# Designing a minibinder for a CdiI immunity protein

A phenylalanine sits on a helix of the target, a CdiI immunity protein domain-containing protein from Pseudomonadota, in a site it shares with tyrosines, a histidine and several acidic residues. The binder is a helical miniprotein of 76 residues that meets this site with its first and fourth helices.

Target sequence: MSEILEYFFDAYFHQDWREDYASSFKAVEDFAKFESIESKAKLVGALNDLLKKEDLPQNTINKLGGNFKPESEGMEVREWIIRVLEILCR

Starting binder sequence: MSLREIIEIAREALRRAREADSRTARRLAREVVELLRSNGLDDIASLFSEAESKEEAVAQIRKSLYLLRKARRAQA

This is the structural model for those sequences.
Amino acid sequence: MSEILEYFFDAYFHQDWREDYASSFKAVEDFAKFESIESKAKLVGALNDLLKKEDLPQNTINKLGGNFKPESEGMEVREWIIRVLEILCR
Amino acid sequence: MSLREIIEIAREALRRAREADSRTARRLAREVVELLRSNGLDDIASLFSEAESKEEAVAQIRKSLYLLRKARRAQA
Repeated sequence: MSEILEYFFDAYFHQDWREDYASSFKAVEDFAKFESIESKAKLVGALNDLLKKEDLPQNTINKLGGNFKPESEGMEVREWIIRVLEILCR
Repeated sequence: MSLREIIEIAREALRRAREADSRTARRLAREVVELLRSNGLDDIASLFSEAESKEEAVAQIRKSLYLLRKARRAQA
């Protein structure tokens, strides 16, 4: 289990994360704003590693400690990860 | 003080730090580290040096919360 993925999902998608963020992408933007360049690079690398998996079911993030399923925002998990990478690489 | 109570104080500090100026955010991060030390959580507190920016301060409080939640789960 990647330490940066566990941190990212636990810290930004904790049990009550929707009180802080109107959408998953607002949480990602906050990570990009406040976390170090090193942490951002680690997250990008870990997300790219996830994309290498053949199967990414909707509970992928839940297994990593996050309280979020991309289907709640109308997306497949792989699609969501690609969108997140686009935000992190701006 | 219980881990639950420490977590609640740190959560409030995070909310305030996100909206504060740099000086206030850095003070809040320092106060969270002091809270950790006064409650015997030196292993967590020792991970952080003085924050040099608002962004670093906010990130320190977030990391503290993550480690506190992890410690609470380990006690369960």

All structures and binding effects described here are computed, and none has been measured. Each design makes one mutation in the incumbent, the best binder so far, and is compared with it. A mutation carries forward only where the solution says so.

## The fourth helix and the aromatic surface

Problem: If Lys63 to Ala went into the binder's fourth helix, would the predicted complex be more or less stable?

Solution: Much less stable. Lys63 lies against the target's Tyr7, and with alanine the binder has no reliable placement. Lysine's long carbon chain can cover an aromatic ring, which a lone methyl group probably cannot reach.

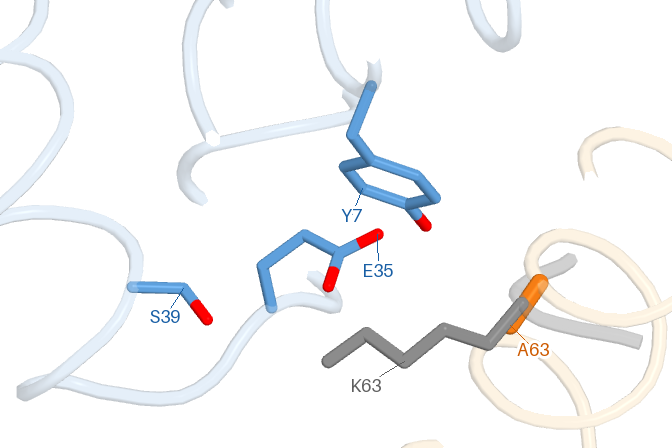
Binder Lys63 to Ala, with the old side chain in gray, the new one in orange, and target Tyr7, Glu35 and Ser39 in blue. Only one of the repeated predictions is pictured each time, with dashes for its possible hydrogen bonds; the description keeps to bonds found in a majority of the models.

Problem: Briefly, what is Glu55 to Leu, in the same helix, predicted to do to binding?

Solution: Impair it greatly. Glu55 rests on the target's Phe34. Leucine might seem a natural partner for that ring, yet the modelled complex becomes uncertain. Glutamate may suit the spot by offering both a carbon stem and a water-friendly tip.

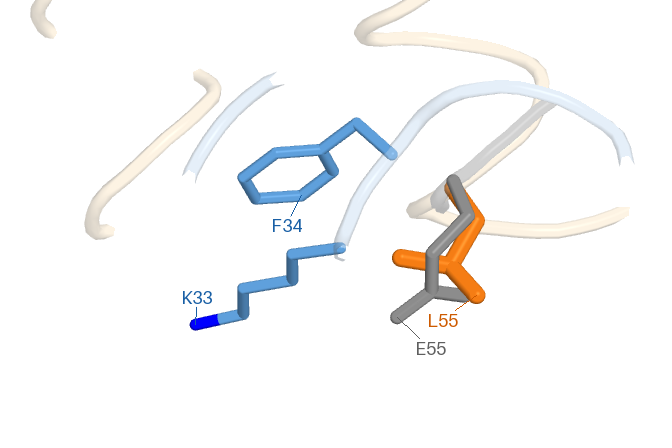
Binder Glu55 to Leu, near target Lys33 and Phe34.

Problem: Is Val58 to Ile, a turn further along, likely to harm binding?

Solution: Yes, it is predicted to be very harmful. Val58 also touches the target's Phe34, and isoleucine yields no dependable binding arrangement. It adds just one carbon, which suggests there is little spare room beside the ring.

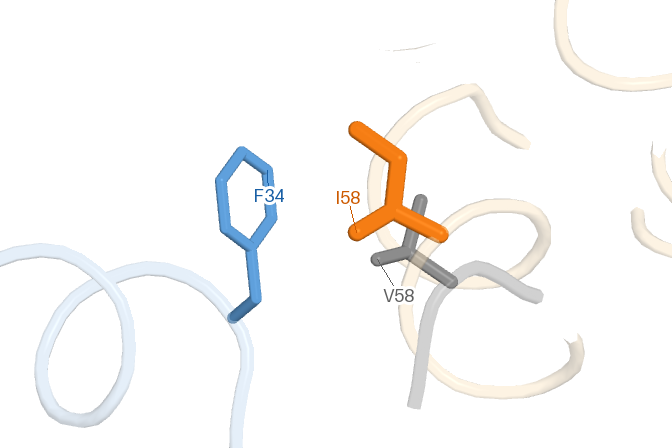
Binder Val58 to Ile, beside target Phe34.

Problem: With Val58 to Ala in the binder, would the modelled complex gain or lose stability?

Solution: It would lose a great deal. Without valine against the target's Phe34, the binder's position is again unresolved. Alanine probably leaves a gap, so the fit seems sensitive to size in both directions.

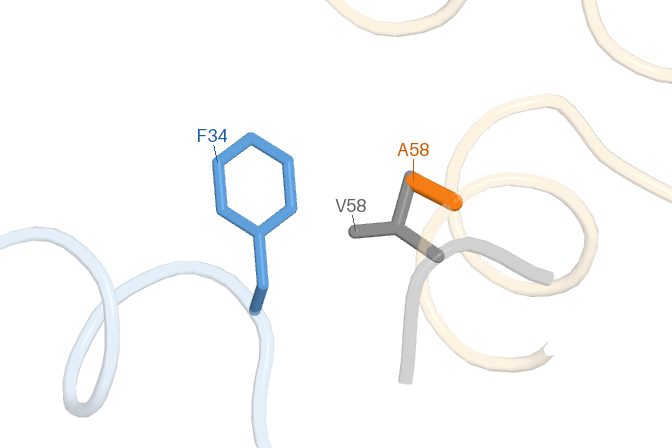
Binder Val58 to Ala, beside target Phe34.

Problem: In short, how does Arg69 to Val, later in the fourth helix, affect predicted binding?

Solution: It has about no effect. Arg69 leans on the target's His14, whereas valine makes no lasting contact. Elsewhere, binder Arg15 gains salt bridges to target Glu19 and Asp20, and binder Lys70 gains one to target Glu6. Either the histidine contact matters little or these pairs offset its loss. The incumbent stays.

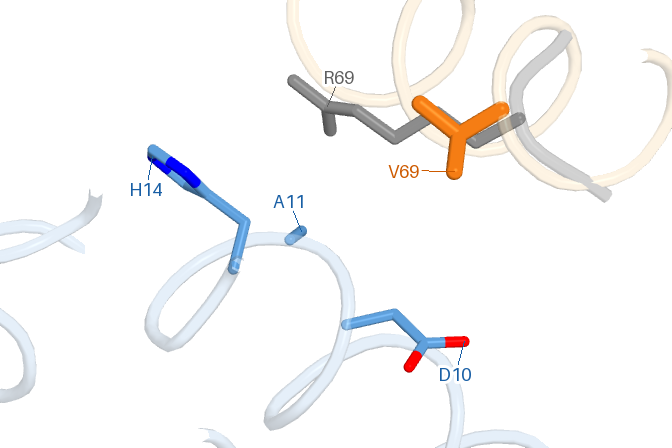
Binder Arg69 to Val, near target Asp10, Ala11 and His14.

Problem: Is Val58 to Glu expected to hurt binding?

Solution: Yes, severely in the prediction. Replacing the valine that meets the target's Phe34 leaves no trustworthy model of the complex. Glutamate has a different shape, and its charge would probably be costly to shield from water in a snug, oily contact.

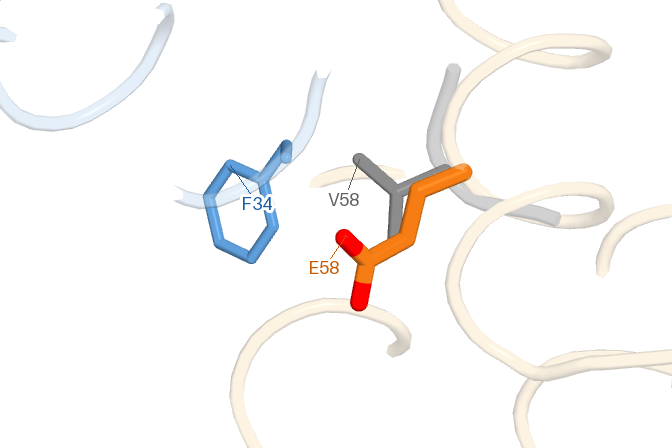
Binder Val58 to Glu, beside target Phe34.

Problem: If the binder carried Lys63 to Arg, would the computed complex be more or less stable?

Solution: About equally stable. Arginine keeps the contact with the target's Tyr7 and adds a salt bridge to its Glu3. Binder Tyr66 also gains a hydrogen bond to target Glu6, and binder Arg69 a salt bridge to target Asp10. Either long, positive side chain appears to serve, and the extra polar contacts bring no clear gain. Lysine stays.

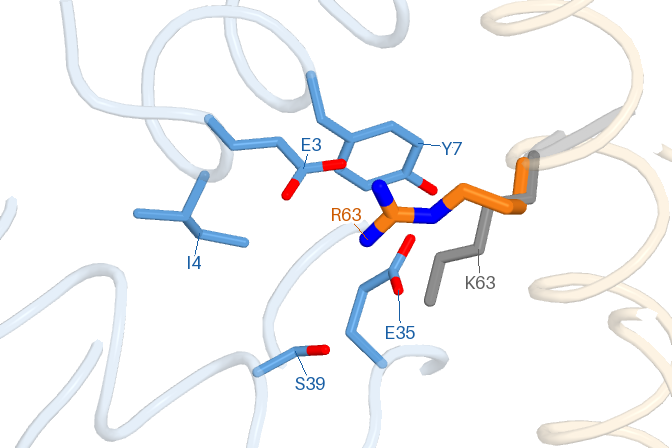
Binder Lys63 to Arg, among target Glu3, Ile4, Tyr7, Glu35 and Ser39.

Problem: Briefly, what does the prediction say about Tyr66 to Gly, in the fourth helix, and binding?

Solution: It impairs binding greatly. Tyr66 spreads across the target's Tyr7 and Asp10, and the glycine design cannot be placed with confidence. Glycine removes the whole side chain and also tends to loosen helices, so both effects may contribute.

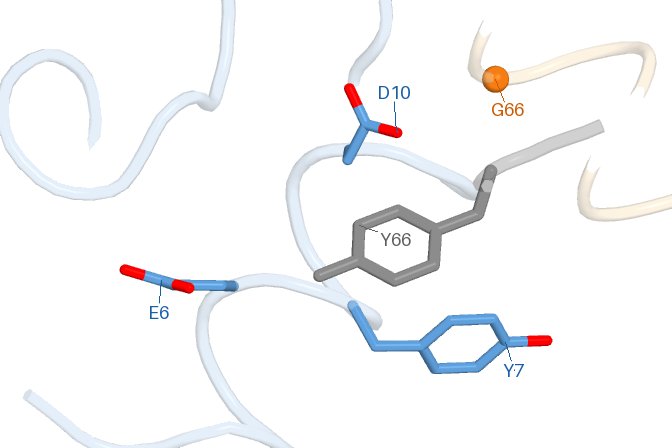
Binder Tyr66 to Gly, near target Glu6, Tyr7 and Asp10.

Problem: Is Glu55 to Ile likely to be harmful to binding?

Solution: Yes, the predicted harm is large. Glutamate's contact with the target's Phe34 gives way to an uncertain arrangement, as it does with leucine. Two differently branched side chains fare alike, hinting that the loss of glutamate matters more than the shape of its replacement.

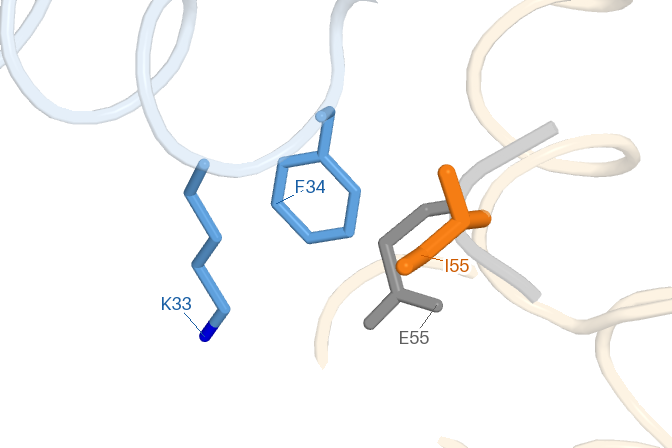
Binder Glu55 to Ile, near target Lys33 and Phe34.

## Both helices and the surrounding charges

Problem: If Arg18 to Asn went into the binder's first helix, would the predicted complex be more or less stable?

Solution: Far less stable. Arg18 forms a salt bridge with the target's Asp30, and with asparagine no convincing complex emerges. Short and neutral, asparagine lacks both the reach and the charge that this pairing presumably needs.

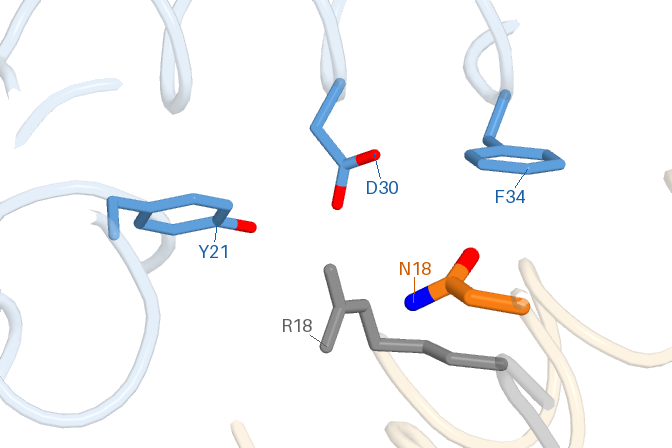
Binder Arg18 to Asn, near target Tyr21, Asp30 and Phe34.

Problem: What is the expected effect of Glu55 to Val on binding?

Solution: A large impairment. With valine replacing the glutamate against the target's Phe34, the way the proteins meet is left in doubt. The target's Lys33 is nearby and might favor a negative neighbor, but no salt bridge to Glu55 is seen, so this is conjecture.

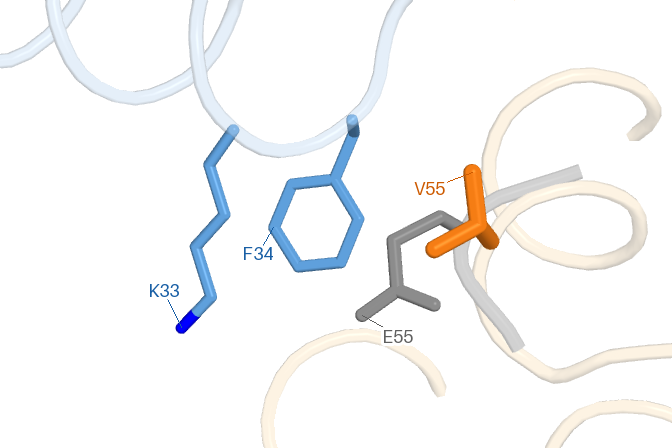
Binder Glu55 to Val, near target Lys33 and Phe34.

Problem: Is Arg73 to Glu, near the end of the fourth helix, likely to harm binding?

Solution: Yes, it is predicted to be harmful. Arg73 makes a salt bridge with the target's Asp10, and glutamate puts a negative charge close to that same aspartate. Trading attraction for repulsion is the likely cost.

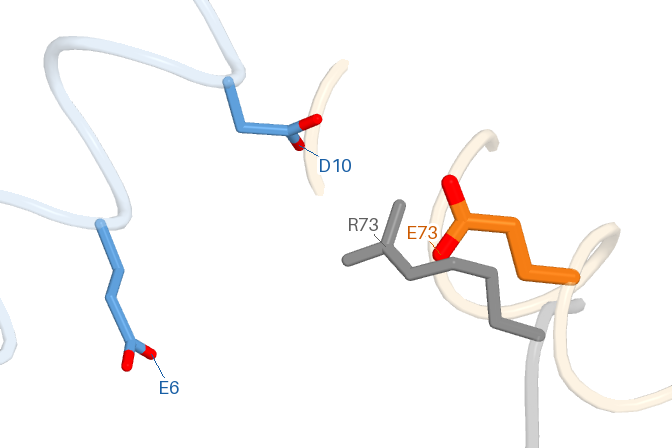
Binder Arg73 to Glu, near target Glu6 and Asp10.

Problem: Would Arg18 to Gln leave the modelled complex more or less stable?

Solution: Less stable, though the drop is smaller than with asparagine. Glutamine cannot replace arginine's salt bridge to the target's Asp30, and the binder's placement is unreliable. Its extra length may help somewhat, but the positive charge appears to matter.

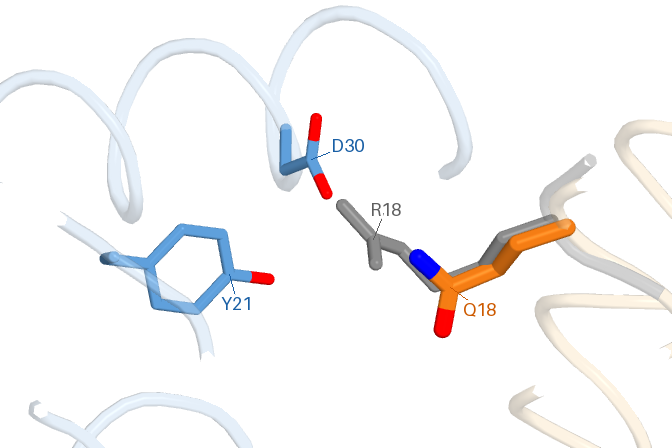
Binder Arg18 to Gln, near target Tyr21 and Asp30.

Problem: Briefly, how does Lys63 to Ile change computed binding?

Solution: It impairs it greatly. Lysine lies along the target's Tyr7, while isoleucine gives no settled arrangement. Taken with alanine and arginine, this suggests that hydrophobic bulk is not enough, and that the position needs length, a positive tip or both.

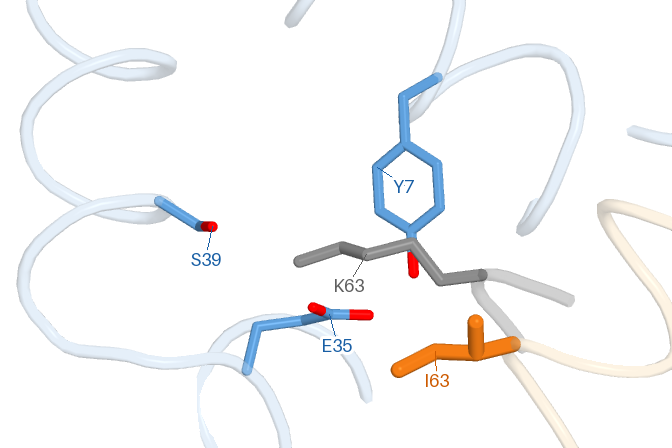
Binder Lys63 to Ile, near target Tyr7, Glu35 and Ser39.

## Around the target's Tyr12, Tyr21 and Phe34

Problem: Is Arg62 to Asn, in the middle of the fourth helix, likely to be harmful to binding?

Solution: No, it is predicted to be beneficial. Arg62 lies against the target's Tyr12, hydrogen-bonds to Tyr12 and Tyr21, and forms a salt bridge with Asp30. Asparagine keeps only the hydrogen bond to Tyr12 and settles against the target's Tyr7 and Ala11.

New salt bridges also appear, from binder Arg11 to target Asp16, binder Arg18 to target Asp20, and binder Arg69 to target Asp10. A smaller residue may let the helices seat more comfortably, despite the bonds given up. This design becomes the incumbent.

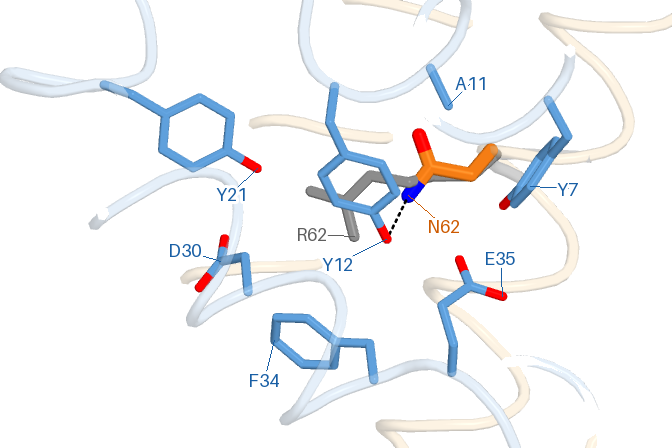
Binder Arg62 to Asn, among target Tyr7, Ala11, Tyr12, Tyr21, Asp30, Phe34 and Glu35.

Problem: If Asn62 to Thr went into this incumbent, would the predicted complex be more or less stable?

Solution: Much more stable. Threonine rests against the target's Tyr12, without asparagine's hydrogen bond or its contacts with Tyr7 and Ala11. Binder Arg15 gains a salt bridge to target Asp20, while those from binder Arg18 to Asp20 and binder Arg69 to Asp10 disappear.

These contacts do not readily explain so large a gain. Threonine's compact, partly nonpolar shape may simply fit the ring better. Thr62 carries forward.

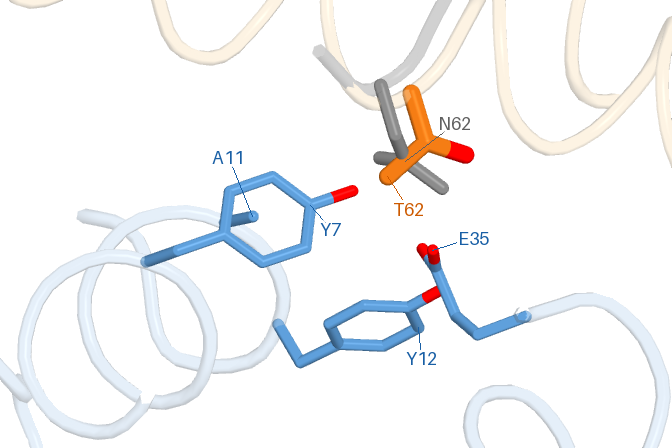
Binder Asn62 to Thr, near target Tyr7, Ala11, Tyr12 and Glu35.

Problem: In short, what is Arg18 to Lys predicted to do to binding?

Solution: Improve it. In the incumbent, Arg18 hydrogen-bonds to the target's Tyr21, pairs with its Asp30 and touches its Phe34. Lysine does all the same things, while binder Arg15 loses its salt bridge to target Asp20. Lysine preserves the charge that asparagine and glutamine lack, but the contacts do not show why it beats arginine. Lys18 joins Thr62 in the incumbent.

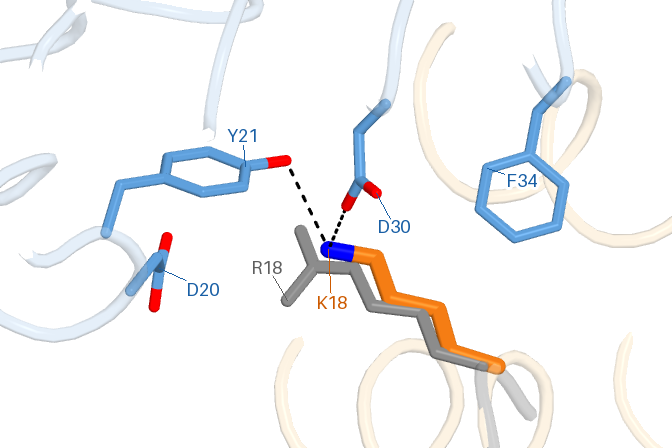
Binder Arg18 to Lys, near target Asp20, Tyr21, Asp30 and Phe34.

Problem: With Lys18 and Thr62 in the binder, is Glu55 to Val likely to harm binding?

Solution: Yes, it is predicted to be harmful, though less so than in the starting binder. This time valine touches the target's Phe34 just as glutamate does, so a lost contact does not account for the drop. Glutamate's charge or flexibility may be what counts, and it stays.

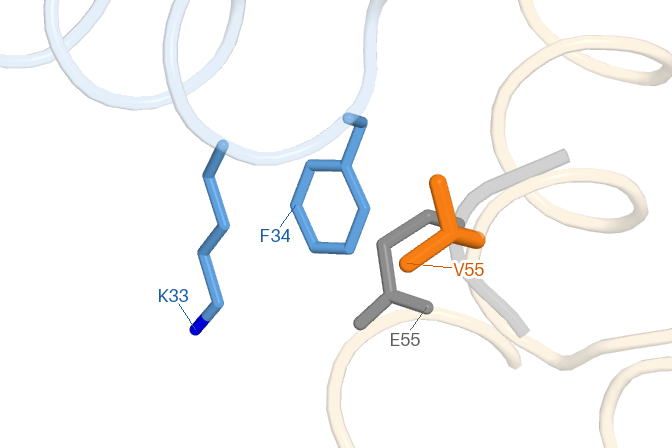
Binder Glu55 to Val in the design carrying Lys18 and Thr62, near target Lys33 and Phe34.

## The whole interface

The best design overall differs from the start by Arg18 to Lys and Arg62 to Thr. It is predicted to bind far better, and its interface is modelled with confidence.

Final binder sequence: MSLREIIEIAREALRRAKEADSRTARRLAREVVELLRSNGLDDIASLFSEAESKEEAVAQITKSLYLLRKARRAQA

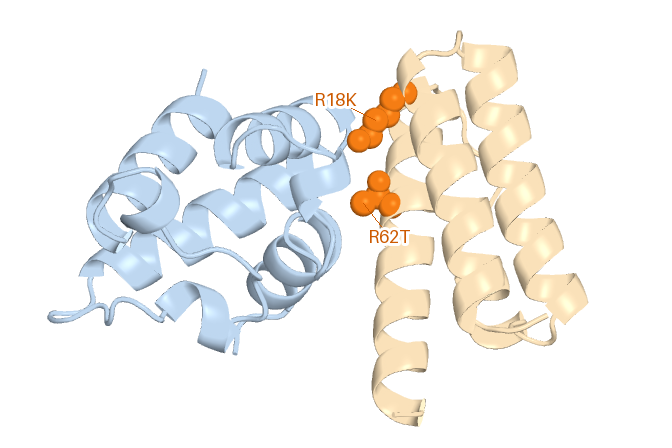
The final complex, with the target in pale blue, the binder in pale orange and the side chains that differ from the start as orange spheres.

The predictions favor a close fit to the target's aromatic residues. Its Phe34 is best met by binder Val58, where larger, smaller and charged replacements all fare badly, and by Glu55, which outperforms every hydrophobic substitute tried. Against its Tyr12, a compact threonine at binder position 62 is preferred to asparagine or arginine. Its Tyr7 is served by a long, positive residue at position 63 and by Tyr66, which also covers target Asp10 and Ala11.

Around this center, the predictions favor positive charges facing the target's acids, notably lysine at binder position 18 for Asp30 and arginine at 73 for Asp10. The final model also pairs binder Arg11 with target Glu19 and Asp20, and binder Lys70 with target Glu6, though neither position is tested by mutation. Binder Arg69, against target His14, appears replaceable.

The choices to avoid, on these predictions, are a neutral amide at binder position 18, an aliphatic residue at 55 or 63, a departure from valine at 58, glycine at 66 and a negative charge at 73.